Antibody variants against a bacterial DUF6916 domain-containing protein

Target sequence: MLEKVEKAMFEPHLGELFQLGSDDAALLQVKLVEVNSLGSKPQENELREPFSLVFKDEQEESLPQGIYALNHEKLGQLDIFLVPIGPAREDGFLYEAVFA

Starting Fv, with its heavy (HC) and light (LC) chains each numbered sequentially: VH: QVQLVQSGGEVKKPGASVKVSCKASGYTLTQHFLSWVRQAPGQGLEWMGWILAVMGMTNYEQKFQGRVTMTTDTSTGTAYMELRSLTSDDTAVYYCARISLRRPRRRGSQALDVWGQGTTVTVSS VL: DIQLTQSPDSLAVSLGERATINCKSSQSILREALGKDQLAWYQQKPGQPPKLLIYWASYRQSGVPDRFSGSGSGTDFTLTISSLQAEDVAVYYCQQYLNYRYTFGGGTKVDIK

All structures and binding outcomes here come from computational prediction, not from measurement.

1. Q: What does HC V54I do in CDR-H2? A: Computed binding is about level with the starting design, which remains the incumbent. HC Val54 rests against target Phe81, and the longer isoleucine also reaches target Ile67. This hydrophobic patch seems to have room for the extra carbon without rewarding it.

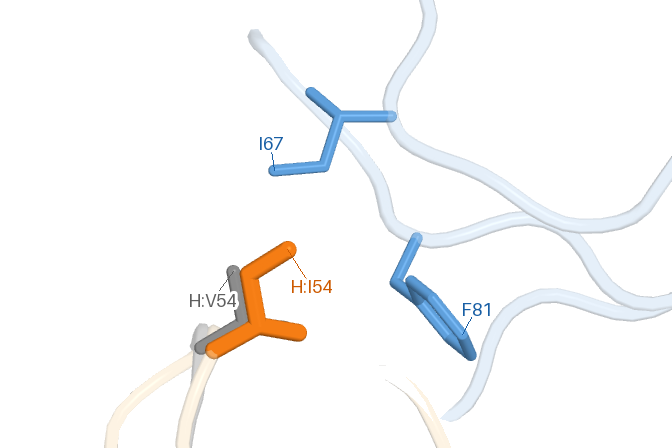
HC V54I near target Ile67 and Phe81, with the old side chain gray, the new one orange and target residues blue. These views use one predicted model apiece and draw its polar contacts as dashes; a bond that most other predictions lack is treated as absent in the text.

2. Q: How does HC R103K + LC R31K compare? A: It performs much like the incumbent in silico and is not kept. In CDR-H3, HC Arg103 only grazes target Glu61, and lysine makes no lasting contact. In CDR-L1, LC Lys31 preserves the arginine's salt bridge to target Glu96, so either positive side chain appears to serve. LC Ala33 gains contacts with target Glu34 and Leu94, while LC Leu34 loses target Ile85.

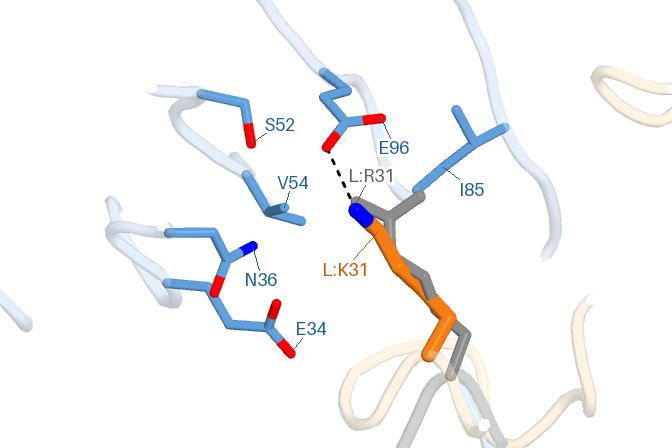
LC R31K with target residues including Glu34 and Glu96.

3. Q: What follows from LC L34R + LC R101K? A: The pair is predicted to weaken binding and is dropped. LC Leu34 in CDR-L1 lies against target Ile85, Gly86 and Leu94. Arginine retains the last two and hydrogen-bonds to the backbone of target Ile85 and Pro87. In CDR-L3, LC Lys101 sits more firmly on target Leu38 than arginine does. Placing a charge on a largely nonpolar patch may cost more than the new bonds repay, though neither swap is tested alone.

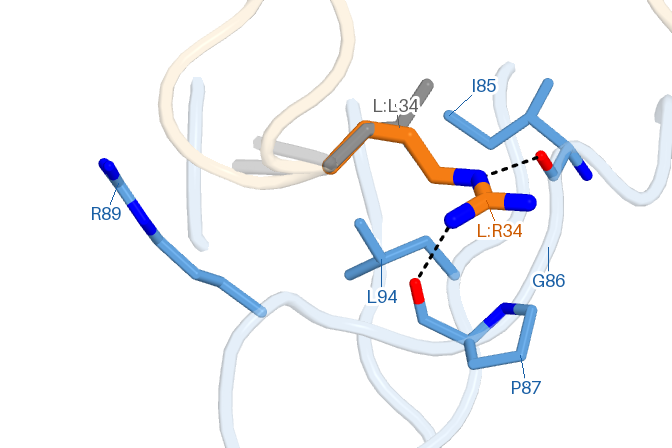
LC L34R among target Ile85, Gly86, Pro87 and Leu94.

4. Q: And LC N99V in CDR-L3? A: Predicted binding hardly moves, so the incumbent stays. Asparagine and valine both lean on target Leu38. Valine might seem the more natural partner for a leucine, but it finds no additional target residue to touch.

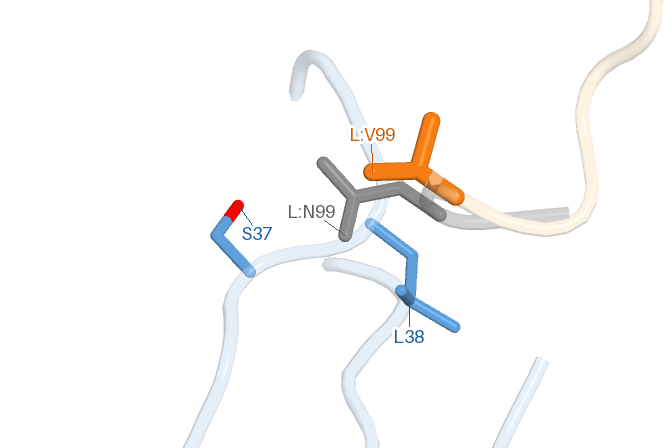
LC N99V beside target Ser37 and Leu38.

5. Q: What happens with HC Q110L in CDR-H3? A: This variant outperforms the incumbent in silico and replaces it. HC Gln110 only skims target Val83 and Ile85, and leucine only skims target Glu96. Elsewhere, LC Ala33 gains a backbone hydrogen bond to target Glu34 and contact with target Leu94. Those also appear in variant 2 without benefit, so the contacts do not readily explain the gain.

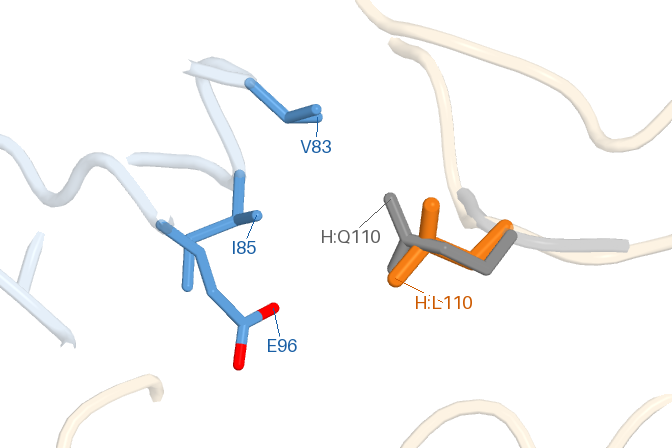
HC Q110L with target Val83, Ile85 and Glu96.

6. Q: How does HC L101T + LC R31K fare? A: Computed binding goes up, and both swaps join the incumbent. In CDR-H3, HC Leu101 touches target Gln65 and Val83. Threonine keeps the Val83 contact and hydrogen-bonds to Gln65, its methyl and hydroxyl groups suiting this mixed surface. LC Lys31 now forms salt bridges with target Glu34 as well as Glu96, and HC Phe33 gains target Val83. The neutral result of variant 2 points toward threonine as the main contributor, but does not isolate it.

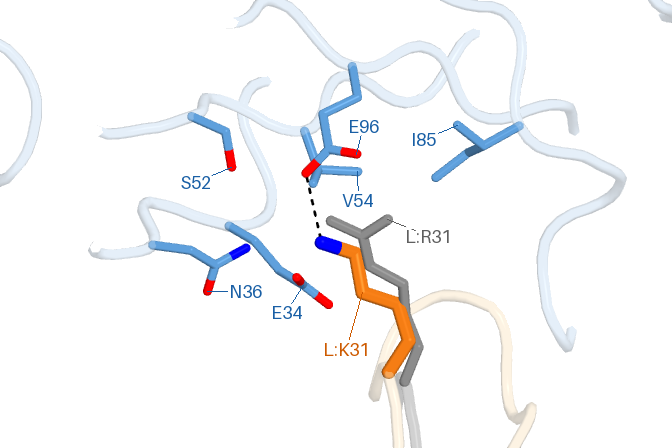
LC R31K with target Glu34, Glu96 and their neighbors.

7. Q: What comes of HC R106G + HC G108S, both in CDR-H3? A: The combination is computed to be unfavorable and is set aside. Neither original residue holds a lasting target contact. HC Gly106 now brushes the surface around target Pro84, while HC Ser108 hydrogen-bonds to that proline's backbone and touches target Ile85. However, HC Arg102 loses its salt bridge to target Glu61, and HC Phe33 leaves target Val83. The loop may be trading established contacts for less useful ones.

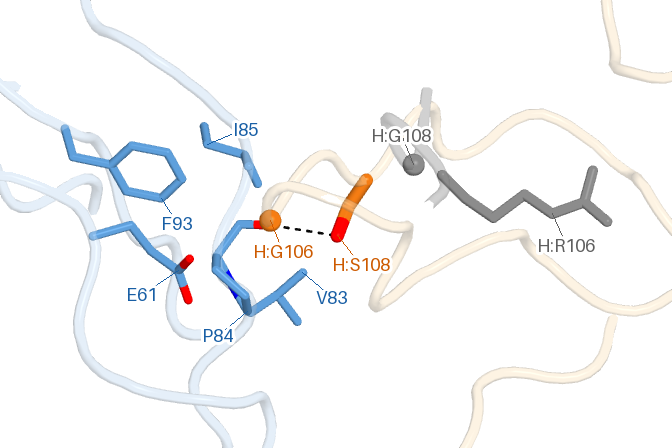
HC R106G + HC G108S near target Glu61, Pro84, Ile85 and Phe93.

8. Q: What about HC G108S alone? A: It underperforms the incumbent in silico and is discarded. Serine makes the same contacts with target Pro84 and Ile85, and the salt bridge from HC Arg102 to target Glu61 again disappears. HC Trp50 also loses target Ala100. This swap is therefore enough to cause a predicted loss, perhaps because glycine permits a loop shape that positions the arginine.

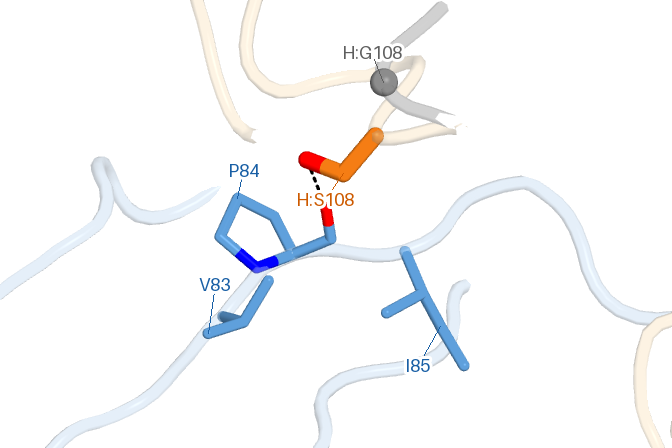
HC G108S beside target Val83, Pro84 and Ile85.

9. Q: Where does HC T101K + LC K31R land? A: Computed binding goes down sharply, and the incumbent stands. HC Lys101 gives up threonine's hydrogen bond to target Gln65 and its contact with target Val83. LC Arg31 holds target Glu96 but not Glu34. HC Arg102 also loses target Glu61, and HC Asn59 loses its bond to the backbone of target Leu38. Since earlier incumbents carry LC Arg31, the likelier cause is a long, charged lysine at a site that accommodates uncharged leucine or threonine.

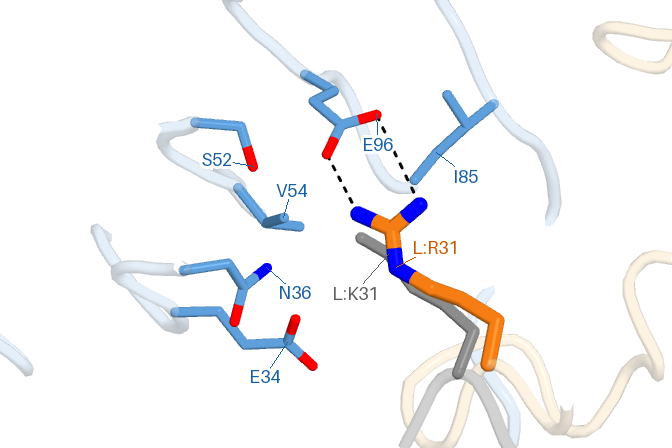
LC K31R with target residues including Glu34 and Glu96.

10. Q: What is the effect of HC F33W + LC G35S? A: These swaps are predicted to weaken binding, and neither is kept. In CDR-H1, tryptophan touches the same target residues as phenylalanine: Phe81, Val83 and Val98. In CDR-L1, serine makes fuller contact with target Arg89 than glycine does. The contacts leave the loss unexplained, though the larger ring could be a poorer fit.

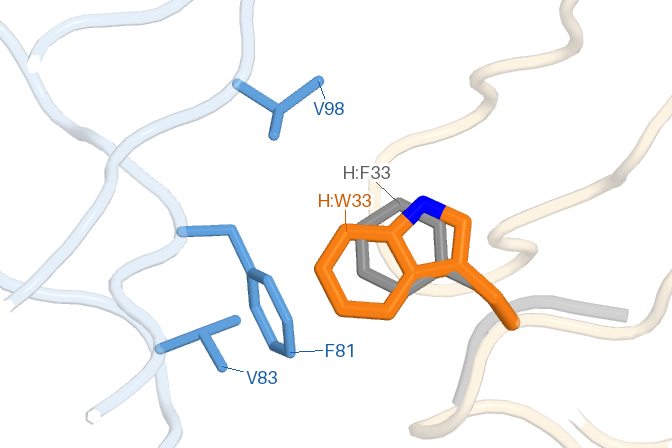
HC F33W against target Phe81, Val83 and Val98.

11. Q: How does HC H32N + LC Y100W perform? A: The pair is computed to be favorable and becomes the incumbent. In CDR-H1, HC His32 only grazes target Gln65, and asparagine has no lasting contact. In CDR-L3, LC Trp100 keeps tyrosine's contacts with target Leu38, Glu96 and Val98, including the hydrogen bond to Glu96, and extends to Val83. Nearby, LC Asn99 gains a hydrogen bond to target Asn36, and LC Arg101 one to the backbone of target Leu38. HC Phe33 loses target Val98, and HC Met55 loses target Ile67 and Ile80. A broader ring that still donates a hydrogen bond plausibly helps, but the two swaps share the credit.

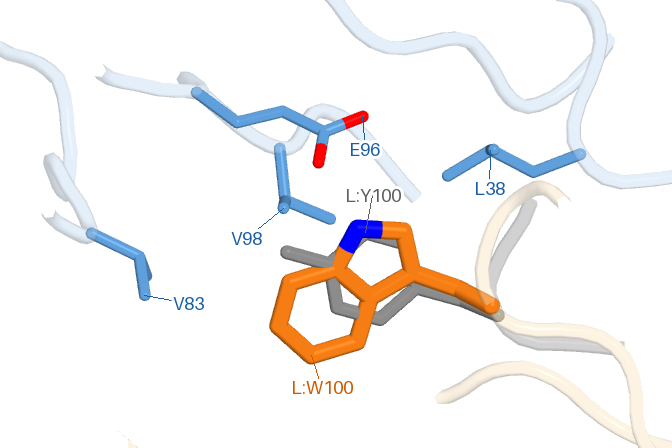
LC Y100W among target Leu38, Val83, Glu96 and Val98.

12. Q: What does LC A33V do in CDR-L1? A: Computed binding is essentially unchanged, and alanine stays. Both residues touch target Glu34 and Leu94 and form a backbone-to-backbone hydrogen bond with target Arg89. Valine loses the backbone bond to target Glu34 and reaches nothing new, so its extra bulk seems merely tolerated.

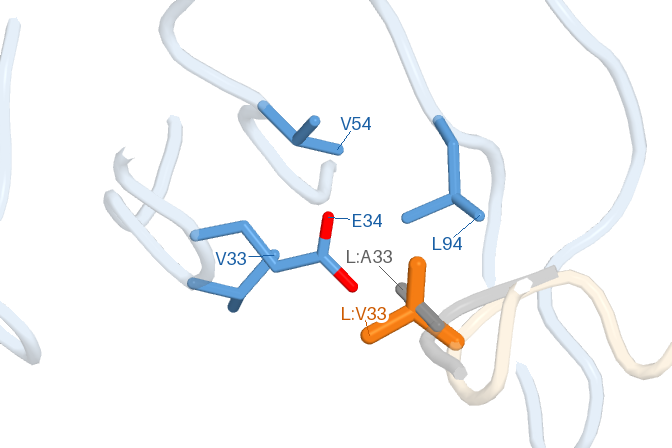
LC A33V near target Val33, Glu34, Val54 and Leu94.

13. Q: How does LC K31R + LC R101Y compare? A: It roughly matches the incumbent in silico and is not adopted. LC Arg31 pairs with target Glu96 but drops Glu34. LC Tyr101 keeps target Gly39 but loses arginine's contact and hydrogen bond with target Leu38. Meanwhile, HC Met55 regains target Ile67 and Ile80. Either the lost bonds matter little or the gains offset them. That LC K31R is tolerated here strengthens the case against HC Lys101 in variant 9.

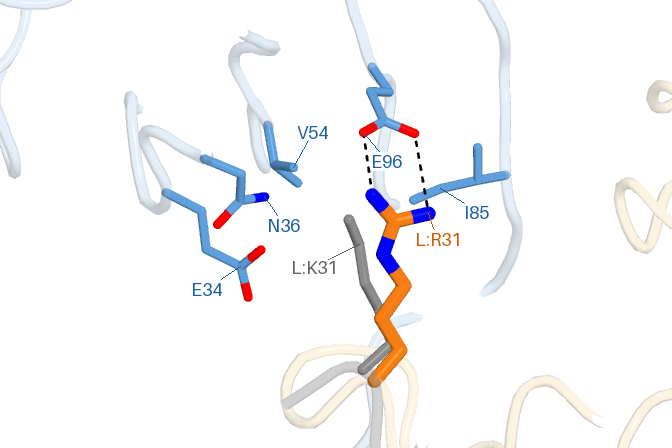
LC K31R with target Glu34, Asn36 and Glu96.

14. Q: What results from HC F33W + LC N99I? A: Predicted binding falls, and the incumbent is retained. HC Trp33 keeps target Val83 but exchanges Phe81 for Val98. LC Ile99 touches target Leu38 and cannot make asparagine's hydrogen bond to target Asn36. LC Trp100 also loses target Val83, and LC Lys31 loses target Glu34. HC F33W, shared with variant 10, is a suspect. So is LC N99I, since the neutral valine swap in variant 4 predates the bond to target Asn36.

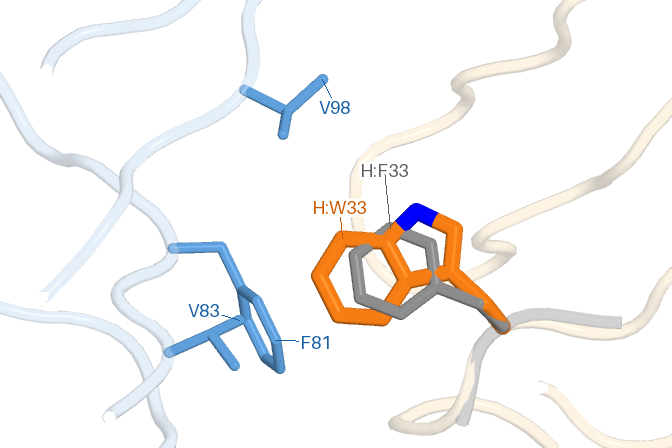
HC F33W with target Phe81, Val83 and Val98.

15. Q: What happens with HC R103H + LC G35F? A: The predicted effect is about neutral, so neither swap is carried forward. HC Arg103 makes only glancing contact with target Gln65, and histidine makes none that lasts. LC Phe35 settles against target Arg89, which glycine scarcely reaches, but LC Glu32 loses its salt bridge to that arginine. One interaction may simply replace the other.

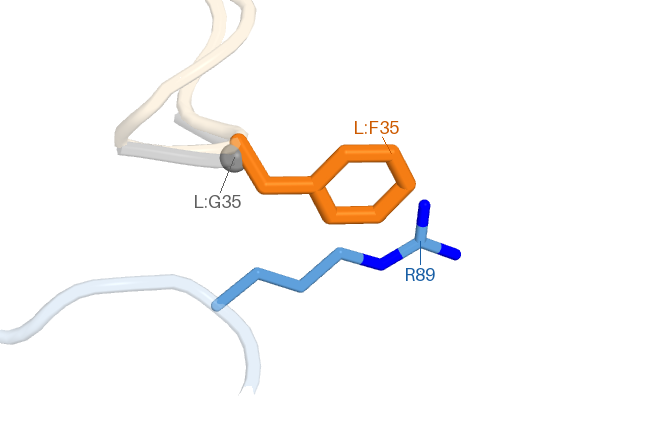
LC G35F beside target Arg89.

The best design overall is variant 11, carrying HC H32N + HC L101T + HC Q110L + LC R31K + LC Y100W. It far outperforms the starting design in silico, and its interface is predicted with confidence.

Final sequence: VH: QVQLVQSGGEVKKPGASVKVSCKASGYTLTQNFLSWVRQAPGQGLEWMGWILAVMGMTNYEQKFQGRVTMTTDTSTGTAYMELRSLTSDDTAVYYCARISTRRPRRRGSLALDVWGQGTTVTVSS VL: DIQLTQSPDSLAVSLGERATINCKSSQSILKEALGKDQLAWYQQKPGQPPKLLIYWASYRQSGVPDRFSGSGSGTDFTLTISSLQAEDVAVYYCQQYLNWRYTFGGGTKVDIK

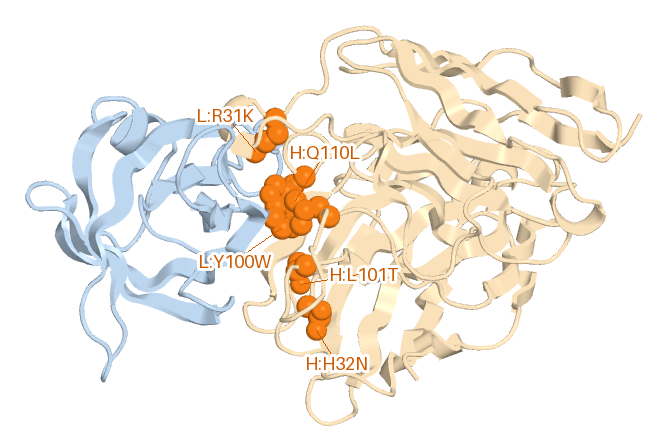
The final complex, with the target pale blue, the binder pale orange and side chains that differ from the start as orange spheres.

On this target, the predictions favor hydrophobic cover over Phe81, Val83 and Val98, supplied by HC Phe33, Trp50, Leu52, Val54, Met55 and Met57, together with LC Trp100. At LC 100, they favor a large aromatic that can also hydrogen-bond to target Glu96. At HC 101, they favor a small, uncharged residue able to bond to target Gln65 while touching Val83. Leucine is preferred to glutamine at HC 110, for reasons that remain unclear.

Around this core, the favored designs place lysine or arginine at LC 31 facing target Glu96, and HC Arg102 facing target Glu61. They keep nonpolar LC Ala33 and Leu34 against target Leu94, and LC Asn99 bonded to target Asn36.

The predictions argue against serine at HC 108 and, from paired swaps only, against lysine at HC 101, tryptophan at HC 33 and arginine at LC 34. Added bulk at HC 54 or LC 33 brings no computed benefit, and a new hydrogen bond is no assurance of one, especially when an established interaction is lost along the way.